The target is an HxlR family transcriptional regulator from Actinomycetes.

Target sequence: METEDGTSTTPGEPGVTGDRRGDLFSPDCPTRRLLDRLGTKWTSMVVGSLADGGELRFTELRRRAPGISQKMLSTTLQNLVLDGLVARRVEDTVPPRVHYRLTELGASLEIPLSALRDWAQENMARIDDHRTRTEADREVR

Starting minibinder sequence: MDDRYAGLPPKARRIIREFRDYIEAHGIRDPRDAMDPFFKEYIRRYGGSDADMVAQILAWAVVHFLEEAAQ

Backbone model:
């Protein structure tokens, strides 16, 4: 039974949460916020590469993502570290190296990301084809 | 100011010093912005035989430079 606690909504109270944070119509929707954070294609590729390869060095990740700039890879990794999805290990040795691995939370994120990549592999050709036909029809007009 | 780089091999220290100098000379605020142009210039000047080592050192240096900037 939903409480009709139309009373004061003290910040932090569960009944008012902002549970609307799961509400798709709220600007603070967790799904919307997550998608904003995952904003580049490189995030999915980096998380997937770490899930597949375990702990990887920066240059190993670079090789697994042809075309990524060093700036973009560094930025992507740092954001993932700041969000607690990737752990960074720094070696001050010969040669100096930085290693990355998924945290438990990051590994849990790979599950839905892998499903999304699988869906895209199965369906993007059909999506692209439909768009091409629609754009060609509009040009004739 | 501690010399956190003193235990690194001389070649790594030189690369890190050149990278820091590059950042300062070009007025770059975010060291990540310097990674690709410095790497390209390094390879042009010295050849590509050390490419993976240089990339690893730059990634390492950026982590430390960003930590310094966060102070």
């Amino acid at each position: 039974m939903e409480t009709e606690d139309g009373t004061s909504t003290t910040p932090g109270e569960p009944g008012v949460t902002g549970d609307r944070r799961g509400d798709l119509f709220s600007p603070d929707c967790p799904t919307r916020r997550l998608l904003d954070r995952l904003g580049t294609k490189w995030t999915s590729m980096v998380v997937g590469s770490l899930a597949d390869g375990g702990e990887l060095r920066f240059t190993e990740l670079r090789r697994r993502a042809p075309g990524i700039s060093q700036k973009m890879l560094s930025t992507t990794l740092q954001n993932l570290v700041l969000d607690g999805l990737v752990a960074r290990r720094v070696e001050d040795t010969v040669p100096p190296r930085v290693h990355y691995r998924l945290t438990e939370l990051g590994a849990s994120l790979e599950i839905p990301l892998s499903a999304l990549r699988d869906w895209a592999q199965e369906n993007m050709a059909r999506i692209d084809d439909h768009r091409t036909r629609t754009e060609a029809d509009r040009e004739v007009r | 100011m501690d010399d956190r780089y003193a235990g690194l091999p001389p070649k790594a220290r030189r690369i890190i010093r050149e990278f820091r100098d590059y950042i300062e000379a070009h007025g770059i605020r975010d060291p990540r912005d310097a990674m690709d142009p410095f790497f390209k210039e390094y390879i042009r000047r010295y050849g590509g035989s050390d490419a993976d080592m240089v990339a690893q050192i730059l990634a390492w240096a950026v982590v430390h430079f960003l930590e310094e900037a966060a102070q």

All structures and outcomes described here are computed predictions, and none has been measured in an experiment.

## Variant 1: F39H

Phe39, on the binder's second helix, rests against target Gln70. Replacing it with histidine is computed to be favorable, and F39H enters the parent sequence. His39 keeps the contact and adds a hydrogen bond to Gln70, suggesting that a polar ring suits this amide better than a hydrocarbon ring does.

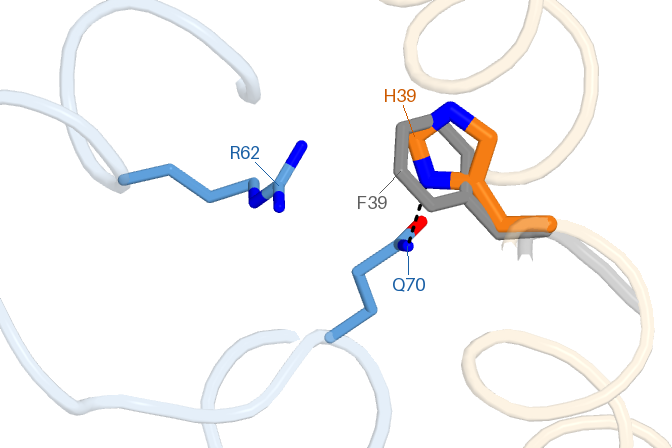
F39H near target Arg62 and Gln70, with the old side chain gray, the new one orange and target residues blue. These views use one predicted model apiece and draw its polar contacts as dashes; a bond that most other predictions lack is treated as absent in the text.

## Variant 2: D33K

Binder Asp33, also on helix 2, forms a salt bridge with target Lys71. Reversing its charge is computed to be strongly unfavorable, so the parent sequence stands. No reliable binding pose emerges, probably because repulsion between two lysines replaces an attraction.

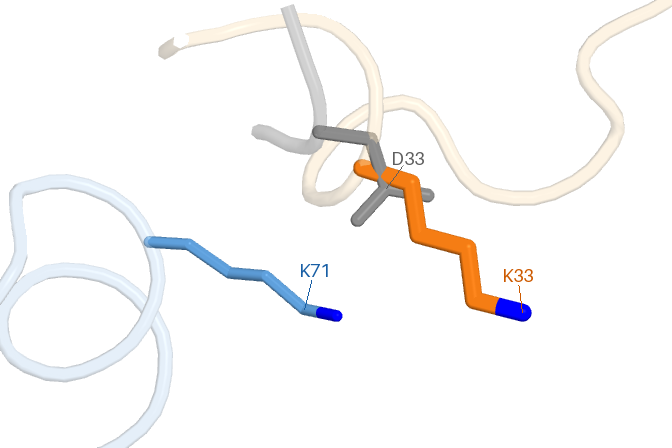
D33K beside target Lys71.

## Variant 3: Q56Y

On binder helix 3, Gln56 lies against target Thr59. Tyrosine here is computed to be highly unfavorable and is discarded. The complex cannot be modelled with confidence; the large, rigid ring may not fit the available space.

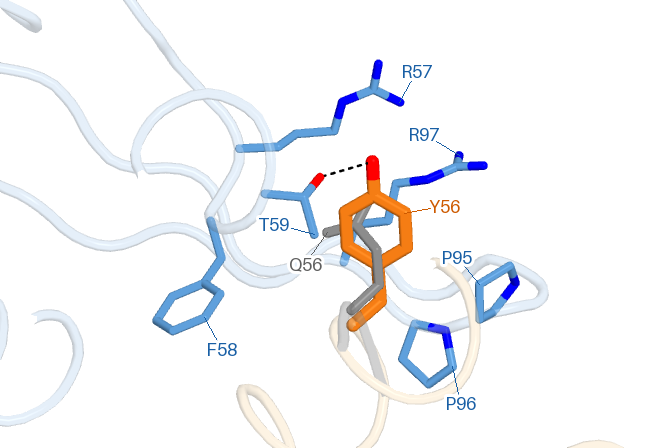
Q56Y among target Arg57, Thr59, Pro96 and Arg97.

## Variant 4: I57Y

This edit puts tyrosine in place of binder Ile57, which touches Pro96 in a target loop. The effect is computed to be roughly neutral, and the parent sequence keeps isoleucine. Tyr57 still meets Pro96, while nearby contacts shift: binder His64 gains a hydrogen bond to target Asp92, for example, and binder Ala12 loses contact with Pro96. Gains and losses may cancel.

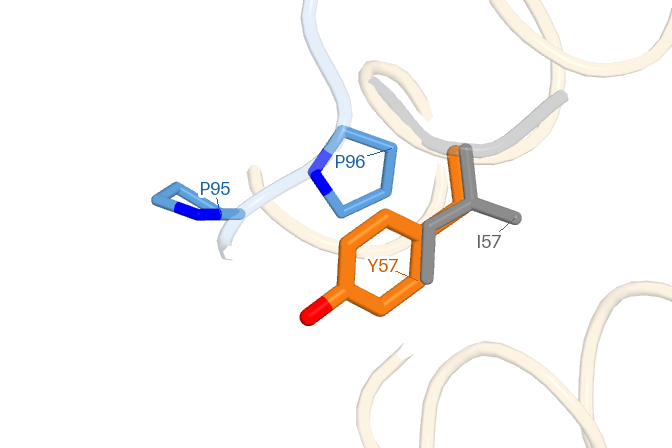
I57Y next to target Pro95 and Pro96.

## Variant 5: D33N and M35F

Binder Asp33 pairs with target Lys71, while binder Met35 fits against target Phe58, Gln70 and Ser74. Together, D33N and M35F are computed to be strongly unfavorable, and neither is kept. The binder has no dependable placement. The lost charge, the stiffer ring or both could be responsible.

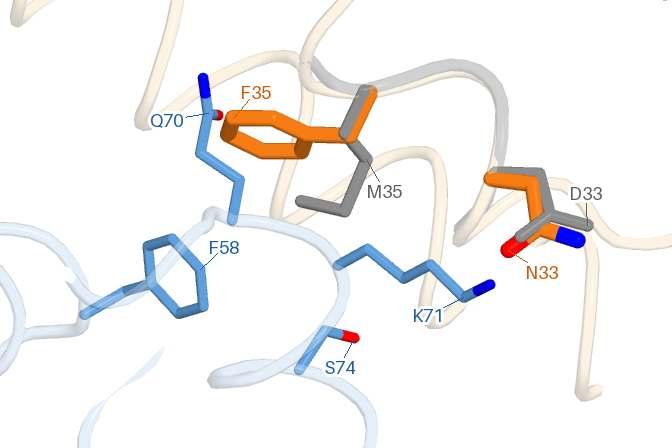
D33N and M35F laid onto the parent's pose, with target Phe58, Gln70, Lys71 and Ser74.

## Variant 6: A59E and L66A

Binder Ala59 touches target Phe58, whereas binder Leu66 makes no lasting target contact. Editing them to glutamate and alanine is computed to be unfavorable, leaving the parent sequence unchanged. Glu59 forms hydrogen bonds to target Ser74 and Tyr100, but binder Trp60 loses its bond to target Asp92, and binder Ala12 and Ile57 part from target Pro96. These losses may outweigh the gains, though they cannot be assigned to either edit.

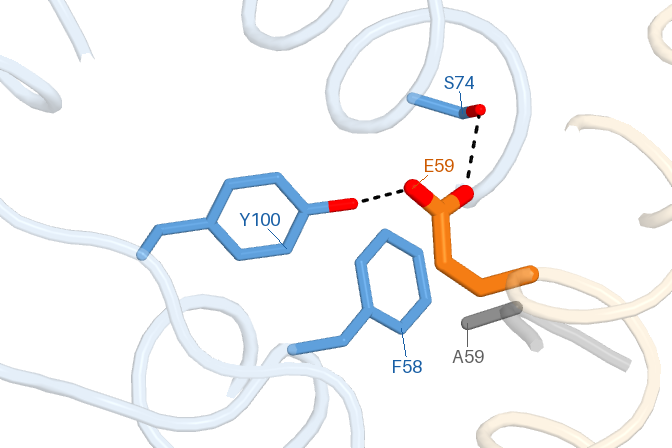
A59E with target Phe58, Ser74 and Tyr100.

## Variant 7: Q56D

Binder Gln56, in contact with target Thr59, becomes a shorter, negatively charged aspartate. The edit is computed to be favorable and is carried forward. Asp56 forms a salt bridge with target Arg57, contacts Arg97, and hydrogen-bonds to both the backbone and side chain of Thr59. A compact carboxylate seems well matched to this cluster of donors and positive charges.

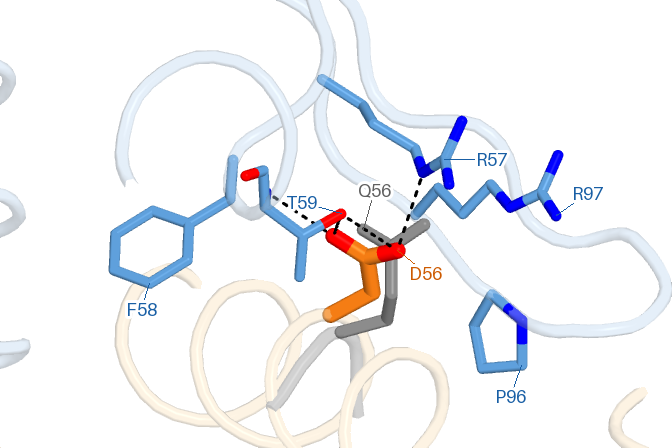
Q56D with target Arg57, Thr59 and Arg97.

## Variant 8: D52Q and D56Q

Binder Asp52 and Asp56 both touch target Thr59 and form salt bridges with target Arg63 and Arg57, respectively. Converting both to glutamine is computed to be very unfavorable, so the aspartates stay. No trustworthy pose results, plausibly because neutral amides cannot replace two charges facing an arginine-rich surface.

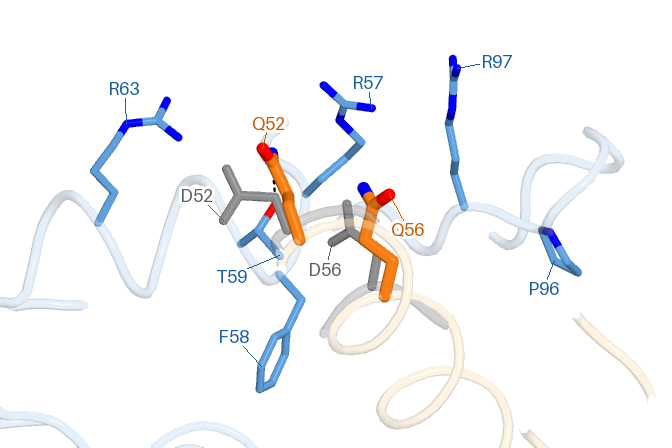
D52Q and D56Q near target Arg57, Thr59, Arg63 and Arg97.

## Variant 9: R32K and D33Q

Lysine replaces binder Arg32, which leans on target Ser74, and glutamine replaces Asp33, the partner of target Lys71. The pair is computed to be unfavorable and is dropped. Lys32 touches target Ser74 and Thr75 and hydrogen-bonds to Gln78, while Gln33 meets Lys71 without a salt bridge. The missing ion pair is a likely cause, consistent with the earlier Asp33 variants, although R32K may contribute.

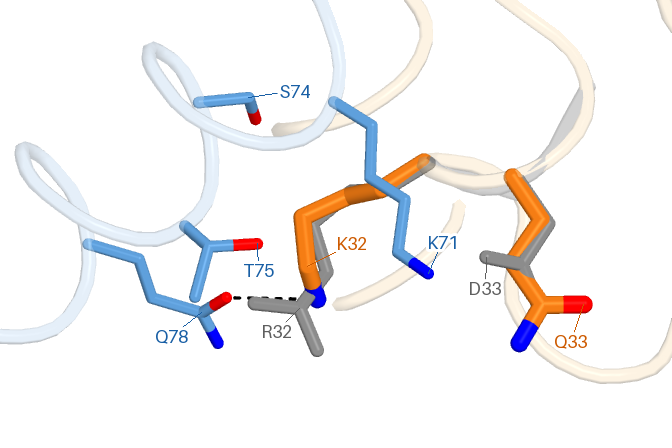
R32K and D33Q facing target Lys71, Ser74, Thr75 and Gln78.

## Variant 10: D36N and A55V

Binder Asp36 touches target Ser69 and hydrogen-bonds to the backbone of Gln70 and Lys71; binder Ala55 only grazes target Phe58, Thr59, Arg62 and Gln70. The combination of D36N and A55V is computed to be strongly unfavorable and is not retained.

Asn36 bonds to Gln70 but loses the backbone bonds, and Val55 sits against Phe58, Arg62 and Gln70. Binder His39 and Asp56 also lose contacts. Aspartate probably better suits the exposed backbone NH groups at the start of a target helix, but crowding by valine is also possible.

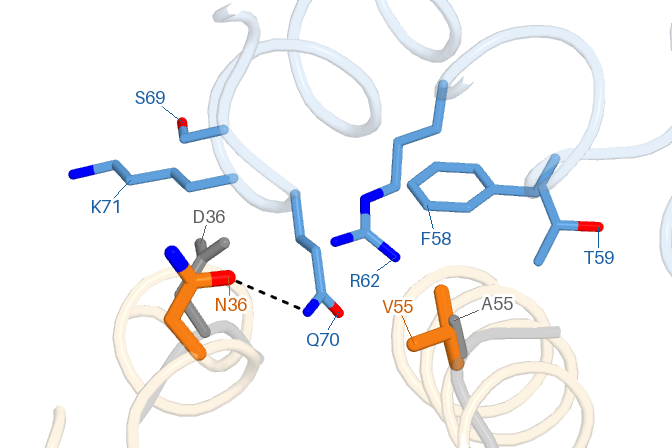
D36N and A55V with target Phe58, Arg62, Ser69, Gln70 and Lys71.

## Variant 11: D3E

Asp3 lies in a binder loop with no persistent target contact. Lengthening it to glutamate is computed to be essentially neutral, and the parent sequence stays as it is. Glu3 also finds no steady partner, which likely explains the indifference.

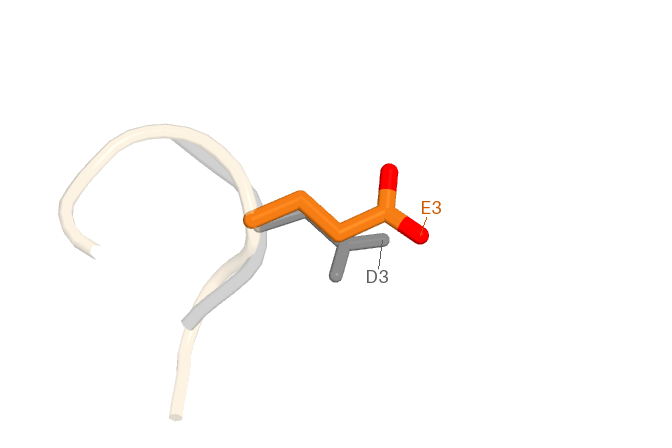
D3E, with no target residue close enough to be drawn.

## Variant 12: M53Q and D56Q

Binder Met53 touches target Pro95, and binder Asp56 engages target Arg57, Thr59 and Arg97. Glutamine at both positions is computed to be unfavorable and is set aside. Gln53 makes no stable target contact. Gln56 keeps its neighbors but loses the salt bridge and the bond to the Thr59 side chain. Undoing Q56D may account for much of the decline.

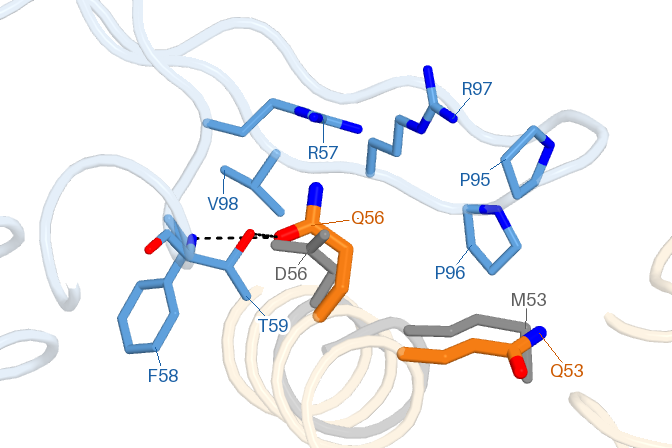
M53Q and D56Q near target Arg57, Thr59, Pro95 and Arg97.

## Variant 13: W60R

Binder Trp60 nestles among target Val90, Asp92, Pro96, Arg97 and Val98, with a hydrogen bond to Asp92. Arginine in its place is computed to be unfavorable, so tryptophan remains. Arg60 keeps most of these neighbors and forms a salt bridge with Asp92, but the bridge from binder Glu67 to target Arg88 disappears. The broad indole probably fills this partly nonpolar site better than a flexible, charged chain.

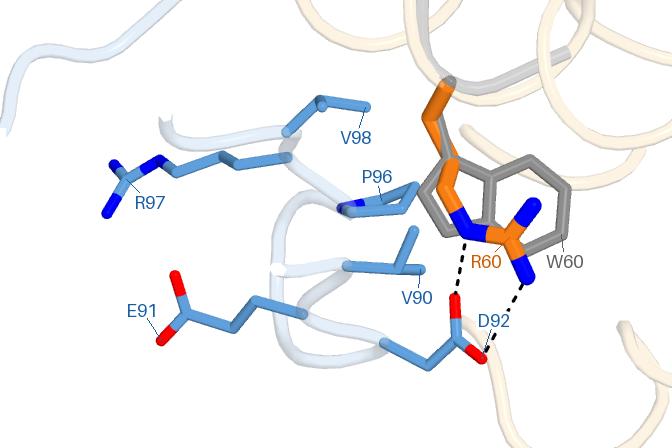
W60R among target Val90, Asp92, Pro96, Arg97 and Val98.

## Variant 14: D52Y

Binder Asp52 contacts target Thr59 and pairs with Arg63. The change to tyrosine is computed to be unfavorable and is not adopted. Tyr52 touches both residues but cannot form the salt bridge, suggesting that charge matters here beyond simple contact.

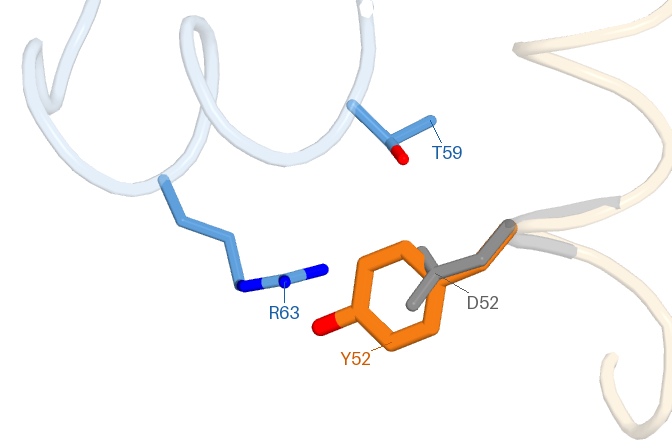
D52Y beside target Thr59 and Arg63.

## Variant 15: D36T and D56L

Threonine replaces binder Asp36, which bonds to the target backbone at Gln70 and Lys71, and leucine replaces Asp56, which bonds to target Arg57 and Thr59. This variant is computed to be highly unfavorable, and the parent sequence holds. Its pose is too uncertain to interpret, but removing polar anchors from both helices is a plausible cause.

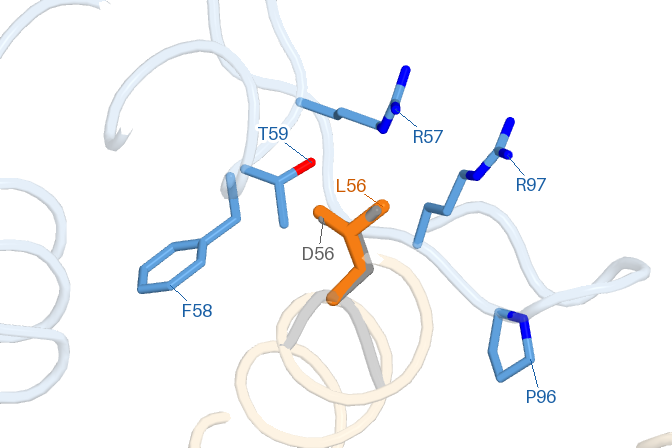
D56L laid onto the parent's pose, near target Arg57, Thr59 and Arg97.

## Variant 16: M53E and A59Q

Binder Met53, against target Pro95, becomes glutamate, and binder Ala59, against target Phe58, becomes glutamine. The edits are jointly computed to be favorable, and both join the parent sequence. Glu53 still touches Pro95, although binder Ile57 no longer does. Gln59 contacts target Phe58, Ser74 and Val98 and hydrogen-bonds to Ser74 and Tyr100.

Glu59 makes the same bonds in variant 6, but here binder Trp60 keeps its bond to target Asp92. A neutral amide may be easier to bury, and Glu53 may complement the target's nearby arginines; neither edit is tested alone.

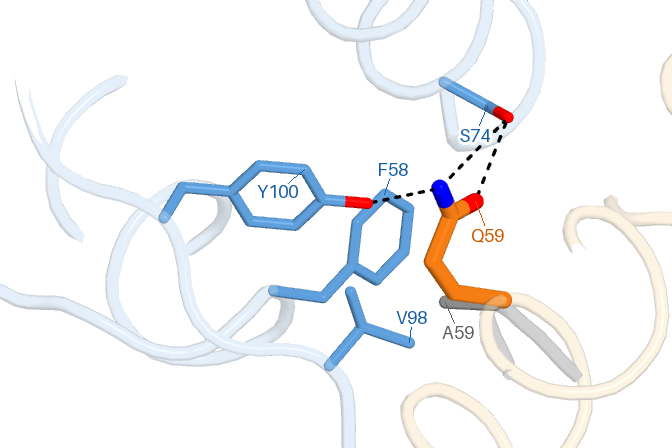
A59Q with target Phe58, Ser74, Val98 and Tyr100.

## The resulting design

The best design carries F39H, M53E, Q56D and A59Q and is computed to be far more favorable than the start.

Final sequence: MDDRYAGLPPKARRIIREFRDYIEAHGIRDPRDAMDPFHKEYIRRYGGSDADEVADILQWAVVHFLEEAAQ

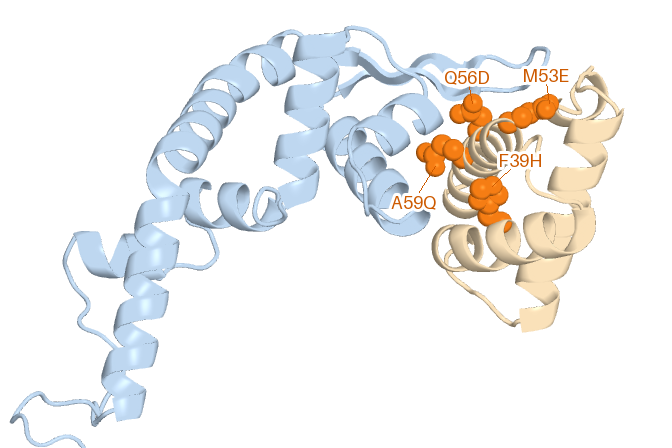
The final complex, with the target pale blue, the binder pale orange and side chains that differ from the start as orange spheres.

## What the predictions favor

The predictions favor aspartates at four binder positions: 33 opposite target Lys71, 36 at the backbone of Gln70 and Lys71, 52 opposite Arg63, and 56 beside Arg57 and Thr59. The evidence for position 36 comes only from paired edits.

They also favor tryptophan at binder position 60, against target Val90, Pro96 and Val98, and a hydrogen-bonding histidine at 39, beside target Gln70. Glutamine at 59, reaching target Ser74 and Tyr100, is favored in combination with glutamate at 53. Positions 3 and 57 tolerate the edits tried.

For predicted binding, the changes to avoid are neutralizing or reversing the interface aspartates, placing a bulky ring at 56, and trading the indole at 60 for arginine. An added hydrogen bond or salt bridge appears most useful when the existing anchors stay in place.